Researcher: The target is a tautomerase from Halobacteria, possibly a single domain of it: MPLLTITTSADPPETRSFLAGVADRYADVMDSETRFLTVNLRRSDREDLWLGRADPEEPIVLLEADIREGRPADQRRTFALAFMQEVRDAWGVPEANMKVVFTEHEGSHLMGYDRIGGDWEP
The starting binder is an antibody Fv: VH: EVQLLESGGGLVQPGGSLRLTCATSGFTFDDYDMSWVRQAPGKGLEWVSSYYKYDGETYYADSVKGRFTISRDNSKSTLSLHMNSLRAEDSALYFCAKGLNEEGPGGTLSSWGQGTLVTVSS VL: DIQMTQSPSTLSASVGDRVTITCRASQSISYSLAWYQQKPGKAPKLLIYTALFLQSGVPSRFSGSGSGTEFTLTISSLQPDDFATYYCQHRKSTPFTFGQGTKVEIK

In silico complex, binder last:
């Protein structure tokens, strides 16, 4: 039931394979399945995004990951790095122009297909 | 405390049938994929079957397809393995195991029962 | 189907030794690998999930590394409790095959 929201000023020619790749990376690193994952790509004009270290001529990529609580920090970090690598490989956006934020939720706060999420038991 | 207790093993002749049952407690049974794994005497671990919670999909090792059926009773928090057309090579200790989390397949097994022994011999 | 090959099959070691066990997949499985410990007469115990991460309650002397096709379980300083058989298993797709096991014996 994770929800990954990507906001970017990048203008990629093809997005379906990129979104599938992000879903695959999440499933592999976060011990999940792609069928339970939503990846949402949102476009913004570069002028509507601010990241102080980023060159104004370069695109920005933001990931907000709404996930169940309980995964250790090094697991979350491993996924964040894998995501940044996917963006860099696919779109050429420098890692300095990216930001990843995790928001953790109790399993009971996540619902999909008439059911509530359970606990993570590492 | 997660607990898994297998029963129903025993001595059976080739071509016979057995029903294994796994009684579970200490977790929300409906939230997790469940698996059977077997171990022949003096041998390694072999995945046998998994039950996926969300759509009731069932998966089987090639060696048991068409002969074994996995099922579950959510009202009793029990997993079952119906074994038909048993062969000498099915002789093993059969473990019931719980998946790591509700987001992933039962492939990674966080909690295991102690097993129930099946002996197929004439 | 994805085949998992462990090496060595048997390993003799002394308390305090650094122990390394490897597991190779016949095709890429990314991080979709777990390591289990099994002592004689006991159920397997999950040690490492997703190739890298310690299961709750597992001592920090255990670590996992690798991705893709080659994976390693390391015990930094072998303790008496660590003499057991170790298995890798992938979860990339069914069938979720195990390696053949590595028995760690006292030297």
């Amino acid at each position: 039931m994770p929800l990954l929201t990507i906001t970017t000023s990048a203008d990629p020619p093809e997005t379906r394979s990129f979104l599938a790749g992000v879903a695959d990376r999440y499933a592999d690193v976060m011990d999940s399945e792609t069928r339970f994952l939503t990846v949402n790509l949102r476009r913004s004009d570069r002028e509507d995004l601010w990241l102080g270290r980023a060159d104004p001529e370069e695109p920005i990529v933001l990931l907000e990951a709404d996930i169940r609580e309980g995964r250790p920090a090094d697991q979350r970090r491993t996924f964040a790095l894998a995501f940044m690598q996917e963006v860099r490989d696919a779109w050429g956006v420098p890692e300095a122009n990216m930001k990843v934020v995790f928001t953790e939720h109790e399993g009971s706060h996540l619902m999909g297909y008439d059911r509530i999420g359970g606990d993570w038991e590492p | 405390e997660v607990q898994l207790l297998e029963s129903g093993g025993g001595l059976v002749q080739p071509g016979g049938s057995l029903r294994l049952t796994c009684a579970t407690s200490g977790f929300t049974f409906d939230d997790y994929d469940m698996s059977w794994v077997r171990q022949a005497p003096g041998k390694g671990l072999e995945w046998v079957s998994s039950y996926y919670k969300y759509d009731g999909e069932t998966y089987y090792a090639d060696s048991v397809k068409g002969r074994f059926t996995i099922s579950r009773d959510n009202s009793k928090s029990t997993l079952s393995l119906h074994m038909n057309s048993l062969r000498a090579e099915d002789s093993a200790l059969y473990f019931c195991a719980k998946g790591l989390n509700e987001e992933g397949p039962g492939g990674t097994l966080s909690s295991w029962g102690q097993g129930t022994l099946v002996t197929v011999s004439s | 189907d994805i085949q998992m090959t462990q090496s060595p099959s048997t390993l003799s070691a002394s308390v305090g030794d650094r122990v390394t066990i490897t597991c190779r997949a016949s095709q890429s499985i990314s991080y979709s690998l777990a390591w289990y410990q099994q002592k004689p007469g006991k159920a397997p115990k999950l040690l490492i999930y997703t190739a890298l991460f310690l299961q709750s309650g597992v001592p920090s002397r255990f670590s996992g590394s690798g991705s893709g096709t080659e994976f390693t379980l390391t015990i930094s300083s072998l303790q008496p409790d660590d003499f057991a058989t170790y298995y890798c298993q992938h979860r990339k797709s069914t069938p979720f095959t195990f390696g053949q096991g590595t028995k760690v014996e006292i030297k």
Where does it sit?

Modeller: The structures are computed, and each effect I describe rests on a model's assessment of the interface, with nothing measured. Numbering runs sequentially along each chain. The heavy CDR3 lies against target Asp31 to Glu33, Arg68, Arg71 and Trp120, while heavy CDR2 meets Arg35, Phe36 and Arg115. The light chain covers the target helices around Asp28 and Thr78.

Researcher: What happens with heavy glycine 104 to tyrosine and light leucine 52 to histidine?

Modeller: This mutant is expected to reduce affinity sharply. Gly104 grazes target Asp31 to Glu33, and Leu52 grazes Thr78. The mutant has no reliable placement. A ring may not fit where glycine sits, but either substitution could be responsible.

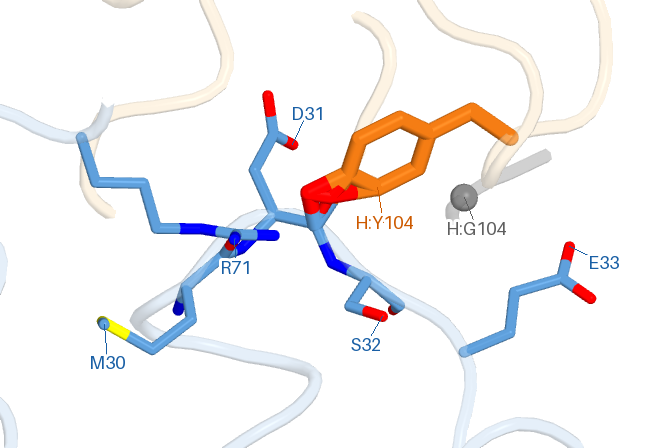
Heavy glycine 104 to tyrosine near target Asp31, Ser32 and Glu33, with the old side chain gray, the new orange and target residues blue. Throughout, dashed lines are the polar contacts of just the one model drawn; a bond that most other predictions lack is treated as absent in the text.

Researcher: And heavy asparagine 101 to aspartate with heavy proline 105 to serine?

Modeller: They are expected to reduce affinity. Asn101 hydrogen bonds to target Asp31, including its backbone, and rests on Trp120. Aspartate trades that for a salt bridge to Arg68, perhaps because it lacks the amide donor and repels Asp31. Ser105 keeps proline's contact with Glu33, but heavy Glu103 loses target Pro2 and Ser32.

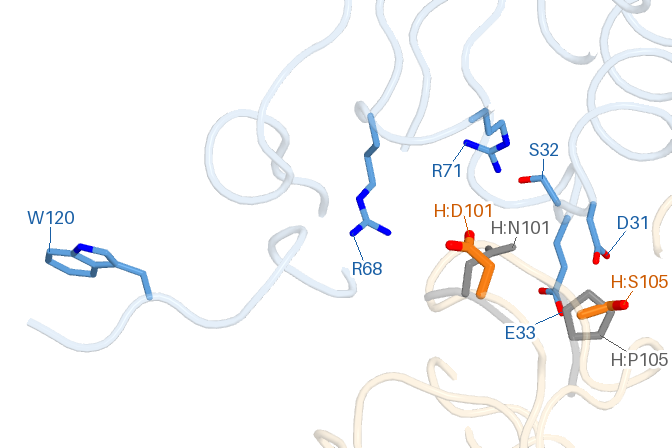
Heavy asparagine 101 to aspartate and proline 105 to serine, with target Asp31, Glu33 and Arg68.

Researcher: How about heavy tyrosine 54 to isoleucine and light threonine 50 to tryptophan?

Modeller: Expect a large reduction in affinity. Tyr54 lies against target Phe36 and Arg115, and Thr50 against Val29. The mutant's position is too uncertain to read. Isoleucine removes a flat aromatic face, and tryptophan may crowd the helix.

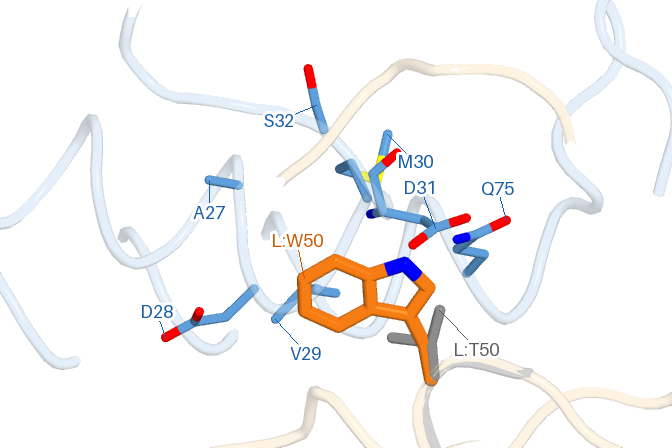
Light threonine 50 to tryptophan, overlaid on the earlier pose near target Asp28, Val29 and Asp31.

Researcher: What about heavy aspartate 33 to serine and glutamate 102 to alanine?

Modeller: The pair is expected to enhance affinity and becomes the running best. Asp33 sits near the like-charged target Glu33. Serine makes no steady contact, but heavy Tyr52 now hydrogen bonds to Glu33 and heavy Lys53 forms a salt bridge with it. Ala102 gives up glutamate's salt bridge to target Arg68 and gains a backbone hydrogen bond with Trp120. Relieved repulsion plausibly helps, though the credit cannot be divided.

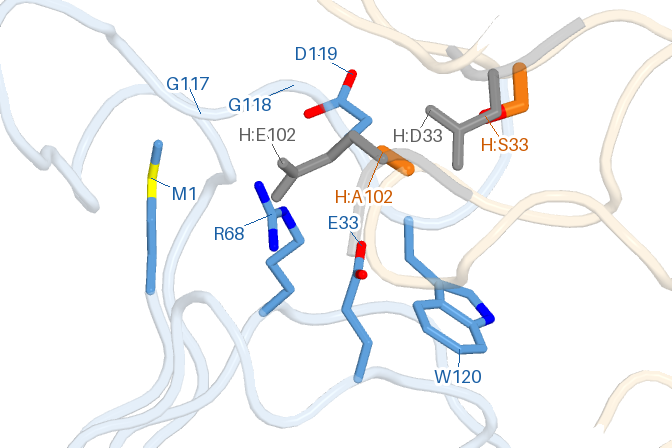
Heavy glutamate 102 to alanine and aspartate 33 to serine, with target Glu33, Arg68 and Trp120.

Researcher: From there, heavy tyrosine 52 to arginine and asparagine 101 to proline?

Modeller: Affinity is expected to fall steeply, with no dependable pose. The running best has Tyr52 on target Glu33 and Phe36, and Asn101 bonded to Asp31. Arginine could complement Glu33, whereas proline cannot donate hydrogen bonds and constrains the loop, making it the likelier culprit.

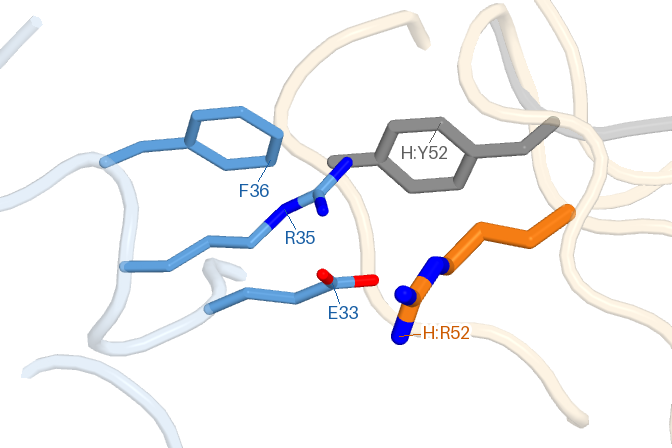
Heavy tyrosine 52 to arginine beside target Glu33, Arg35 and Phe36.

Researcher: Take heavy asparagine 101 to isoleucine with light serine 30 to alanine.

Modeller: That is expected to reduce affinity greatly, and the complex is left unresolved. Asn101 bonds to target Asp31 and Ser30 to Asp28. Both replacements are nonpolar, so these carboxylates would probably lose their partners.

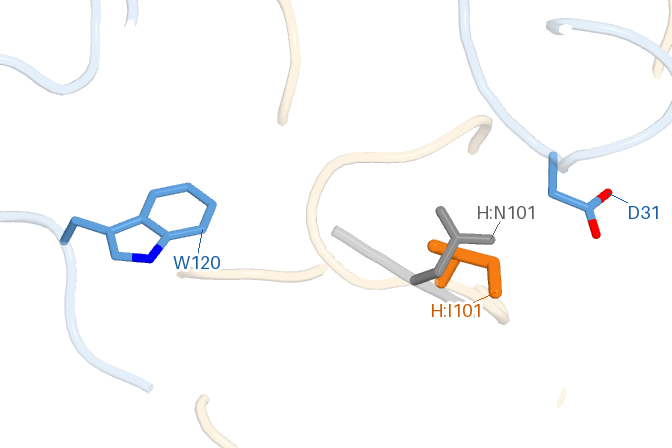
Heavy asparagine 101 to isoleucine beside target Asp31 and Trp120.

Researcher: What of heavy alanine 102 to phenylalanine and glutamate 103 to phenylalanine?

Modeller: A large loss of affinity is expected. Ala102 bonds to the backbone of target Trp120, while Glu103 hydrogen bonds to Ser32 and pairs with Arg68 and Arg71. No convincing pose emerges. Phenylalanine cannot offset those arginines' charge, and the added bulk may crowd the loop.

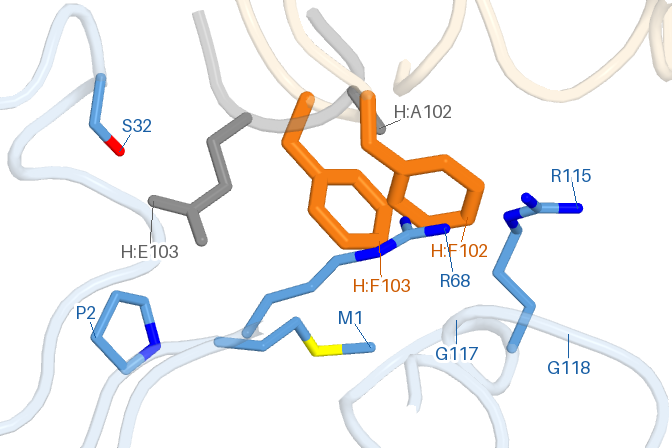
Heavy alanine 102 and glutamate 103, each to phenylalanine, near target Ser32 and Arg68.

Researcher: And heavy alanine 102 to phenylalanine with asparagine 101 to glycine?

Modeller: This mutant is expected to reduce affinity, though less severely. Phe102 swaps the bond to target Trp120 for packing on Arg68, Gly117 and Gly118. Gly101 loses asparagine's bonds to Asp31 and only brushes Trp120 and Glu121. A ring can apparently fit at 102, which points toward Glu103 in the previous mutant.

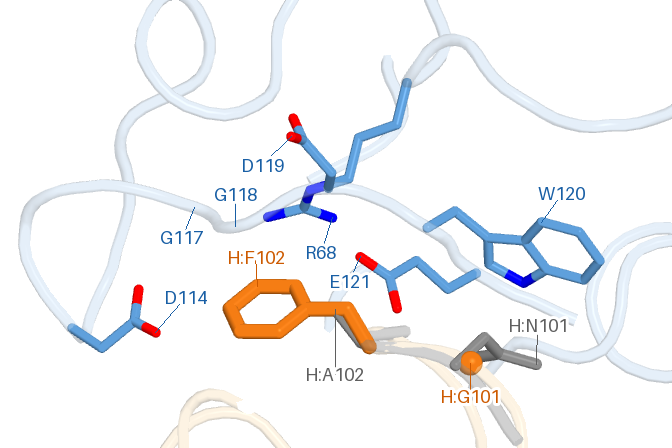
Heavy alanine 102 to phenylalanine and asparagine 101 to glycine, with target Arg68, Gly118 and Trp120.

Researcher: How do heavy glutamate 57 to aspartate and asparagine 101 to aspartate fare?

Modeller: They are expected to reduce affinity substantially. Asp57 preserves the salt bridge to target Arg35. Asp101 touches Asp31 and Trp120 and pairs with Arg68, but asparagine's hydrogen bonds are gone. Heavy Tyr52 and Lys53 also release target Glu33. Again, the new salt bridge seems poor compensation.

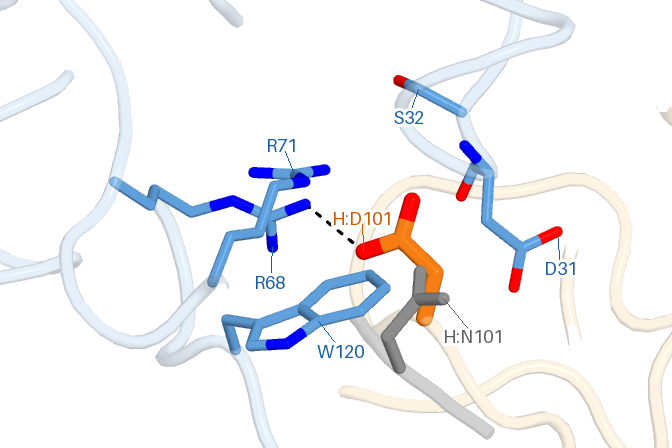
Heavy asparagine 101 to aspartate among target Asp31, Arg68 and Trp120.

Researcher: What about heavy tyrosine 54 to glutamate and light serine 30 to valine?

Modeller: Reduced affinity is expected. Tyr54 rests on target Arg115, whereas glutamate hardly reaches Arg35. Val30 still touches target Asp28 but loses serine's hydrogen bond, and light Tyr31 slips off that residue. Having arginines nearby does not seem enough to make an acid useful.

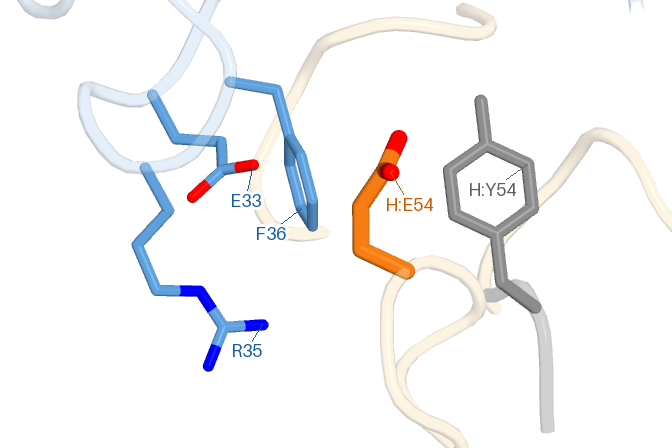
Heavy tyrosine 54 to glutamate near target Arg35 and Phe36, with the old binder overlaid on the new pose.

Researcher: Consider heavy tyrosine 52 to arginine with threonine 108 to isoleucine.

Modeller: Together they are expected to enhance affinity, and both join the running best. Arg52 replaces tyrosine's hydrogen bond to target Glu33 with a salt bridge, while heavy Lys53 loses its own. Arg52 also lies near the like-charged Arg35. Ile108 packs against target Asp31, where threonine has no steady contact, and heavy Tyr54 gains a hydrogen bond to Arg68. Neither substitution is isolated, but this strengthens the suspicion against Pro101 earlier.

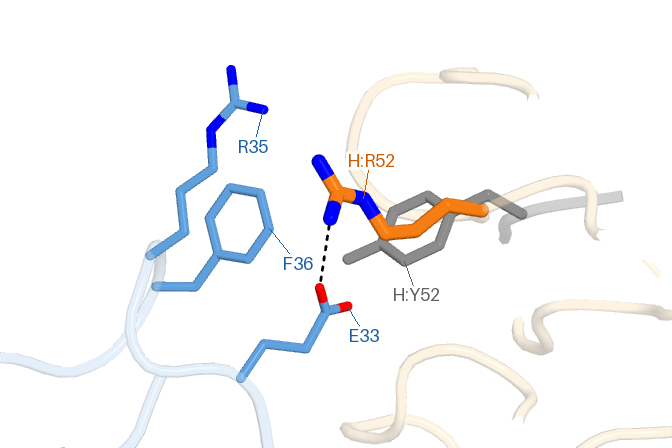
Heavy tyrosine 52 to arginine with target Glu33, Arg35 and Phe36.

Researcher: From that design, heavy aspartate 55 to asparagine and light arginine 91 to glutamate?

Modeller: Affinity is expected to drop heavily, and the binder finds no settled position. Asp55 pairs with target Arg35. Arg91 pairs with target Asp31 and bonds to the backbone of Ala27 and Ser32. Neutralizing the first and reversing the second would remove those salt bridges and probably add repulsion at Asp31.

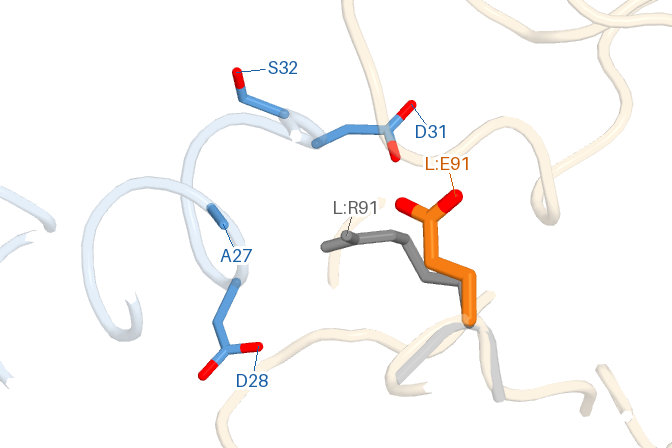
Light arginine 91 to glutamate, overlaid on the earlier pose near target Ala27, Asp31 and Ser32.

Researcher: And heavy tyrosine 54 to phenylalanine with light tyrosine 31 to asparagine?

Modeller: These are expected to reduce affinity markedly. Tyr54 now touches target Met1, Phe36 and Arg115 and bonds to Arg68. Tyr31 spans target Arg25, Asp28, Val29 and Thr78. Without a trustworthy pose, I cannot tell whether the missing hydroxyl at 54 or the missing ring at 31 matters more.

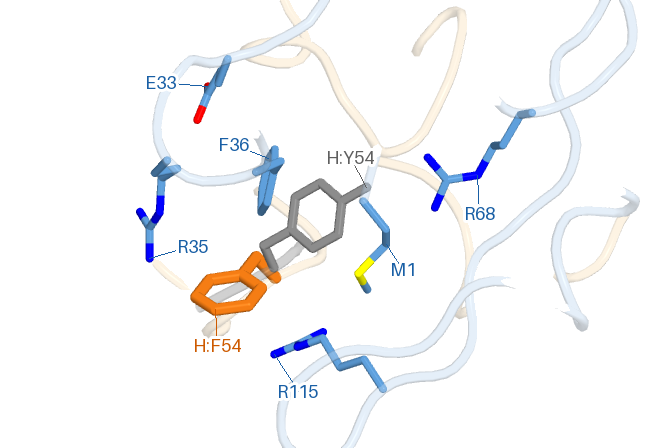
Heavy tyrosine 54 to phenylalanine among target Met1, Phe36, Arg68 and Arg115.

Researcher: What happens with heavy glutamate 103 to phenylalanine and light phenylalanine 53 to histidine?

Modeller: The expected reduction in affinity is large, with no credible pose. Phe103 again cannot supply glutamate's salt bridges to target Arg68 and Arg71. Light Phe53 covers target Asp74, Gln75 and Thr78, which the smaller, more polar histidine may do less well.

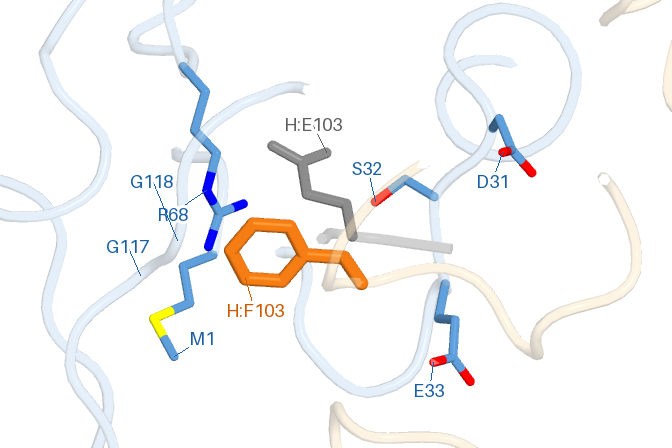
Heavy glutamate 103 to phenylalanine, overlaid on the earlier pose near target Ser32 and Arg68.

Researcher: How about light serine 32 to asparagine and phenylalanine 53 to leucine?

Modeller: That mutant is expected to reduce affinity greatly, and its placement is unclear. Ser32 hydrogen bonds to target Asp28, and asparagine may be too long for that geometry. Leucine stays hydrophobic but lacks the ring lying along the target's Asp74 to Thr78 stretch.

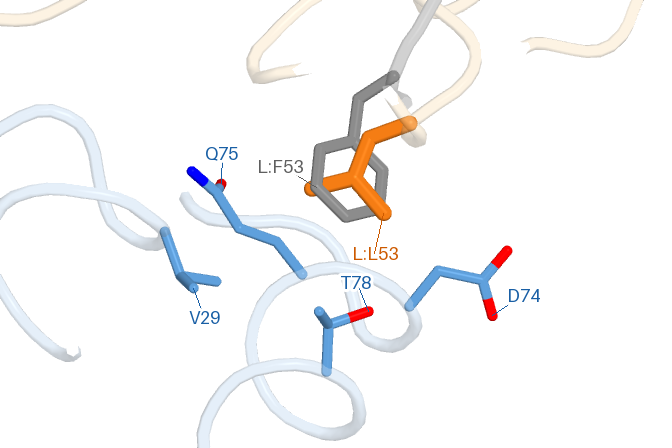
Light phenylalanine 53 to leucine near target Asp74, Gln75 and Thr78.

Researcher: Take heavy leucine 100 to proline with asparagine 101 to aspartate.

Modeller: Expect much reduced affinity. Leu100 only skims target Asp31, Trp120 and Glu121, and proline skims Pro122, so those contacts explain little. Asp101 once more exchanges the Asp31 hydrogen bonds for an Arg68 salt bridge. Proline may also distort the loop.

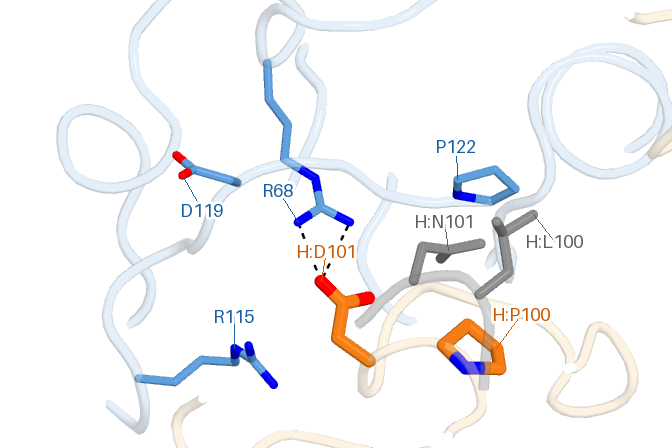
Heavy asparagine 101 to aspartate and leucine 100 to proline near target Arg68 and Pro122, with the old binder overlaid on the new pose.

Researcher: And heavy proline 105 to threonine with light threonine 50 to tyrosine?

Modeller: They are expected to reduce affinity sharply, leaving no well-defined complex. Pro105 rests on target Glu33. Thr50 bonds to the backbone of target Val29 and touches Val29 and Asp31. Like tryptophan, tyrosine may be too large there, while losing proline may loosen the heavy loop.

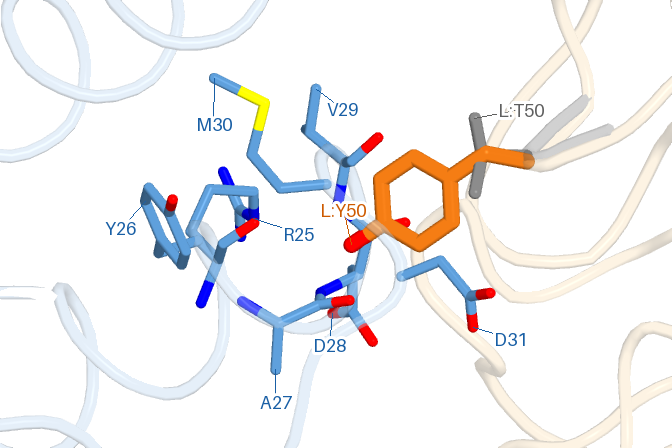
Light threonine 50 to tyrosine, overlaid on the earlier pose near target Val29 and Asp31.

Researcher: Which design comes out best overall?

Modeller: The one with heavy aspartate 33 to serine, tyrosine 52 to arginine, glutamate 102 to alanine and threonine 108 to isoleucine. It is expected to enhance affinity greatly over the start, although its predicted interface is only moderately confident. Its sequence is: VH: EVQLLESGGGLVQPGGSLRLTCATSGFTFDDYSMSWVRQAPGKGLEWVSSYRKYDGETYYADSVKGRFTISRDNSKSTLSLHMNSLRAEDSALYFCAKGLNAEGPGGILSSWGQGTLVTVSS VL: DIQMTQSPSTLSASVGDRVTITCRASQSISYSLAWYQQKPGKAPKLLIYTALFLQSGVPSRFSGSGSGTEFTLTISSLQPDDFATYYCQHRKSTPFTFGQGTKVEIK

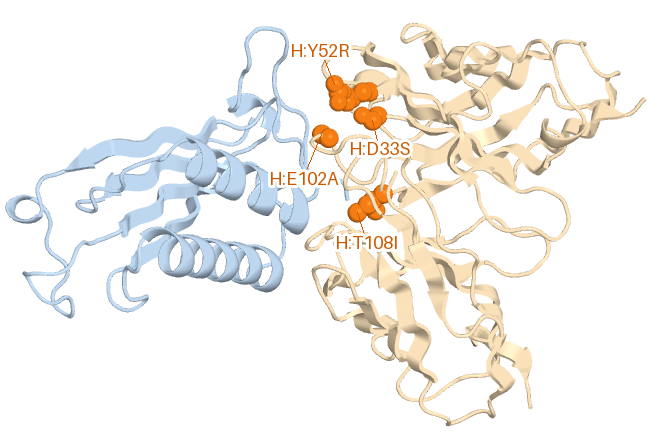
The whole final complex, with the target pale blue, the binder pale orange and side chains differing from the start as orange spheres.

Researcher: What does this target want from a binder?

Modeller: Every mutant pairs substitutions, so single-position preferences are inferences. The predictions favor hydrogen bond donors and positive charges facing the target's acids: heavy Asn101 and light Arg91 at Asp31, light Ser30, Ser32 and Lys92 at Asp28, and heavy Arg52 at Glu33. They favor well-placed acids at its arginines, with heavy Glu103 at Arg68 and Arg71 and heavy Asp55 at Arg35. Aromatic rings suit heavy 54 and light 31 and 53. The best design also has small residues at heavy 33 and 102 and a hydrophobic one at heavy 108.

They disfavor an acid beside target Asp31 or Glu33, bulky rings at light 50 or heavy 103 and 104, and every replacement tried for heavy Asn101, even one that adds a salt bridge.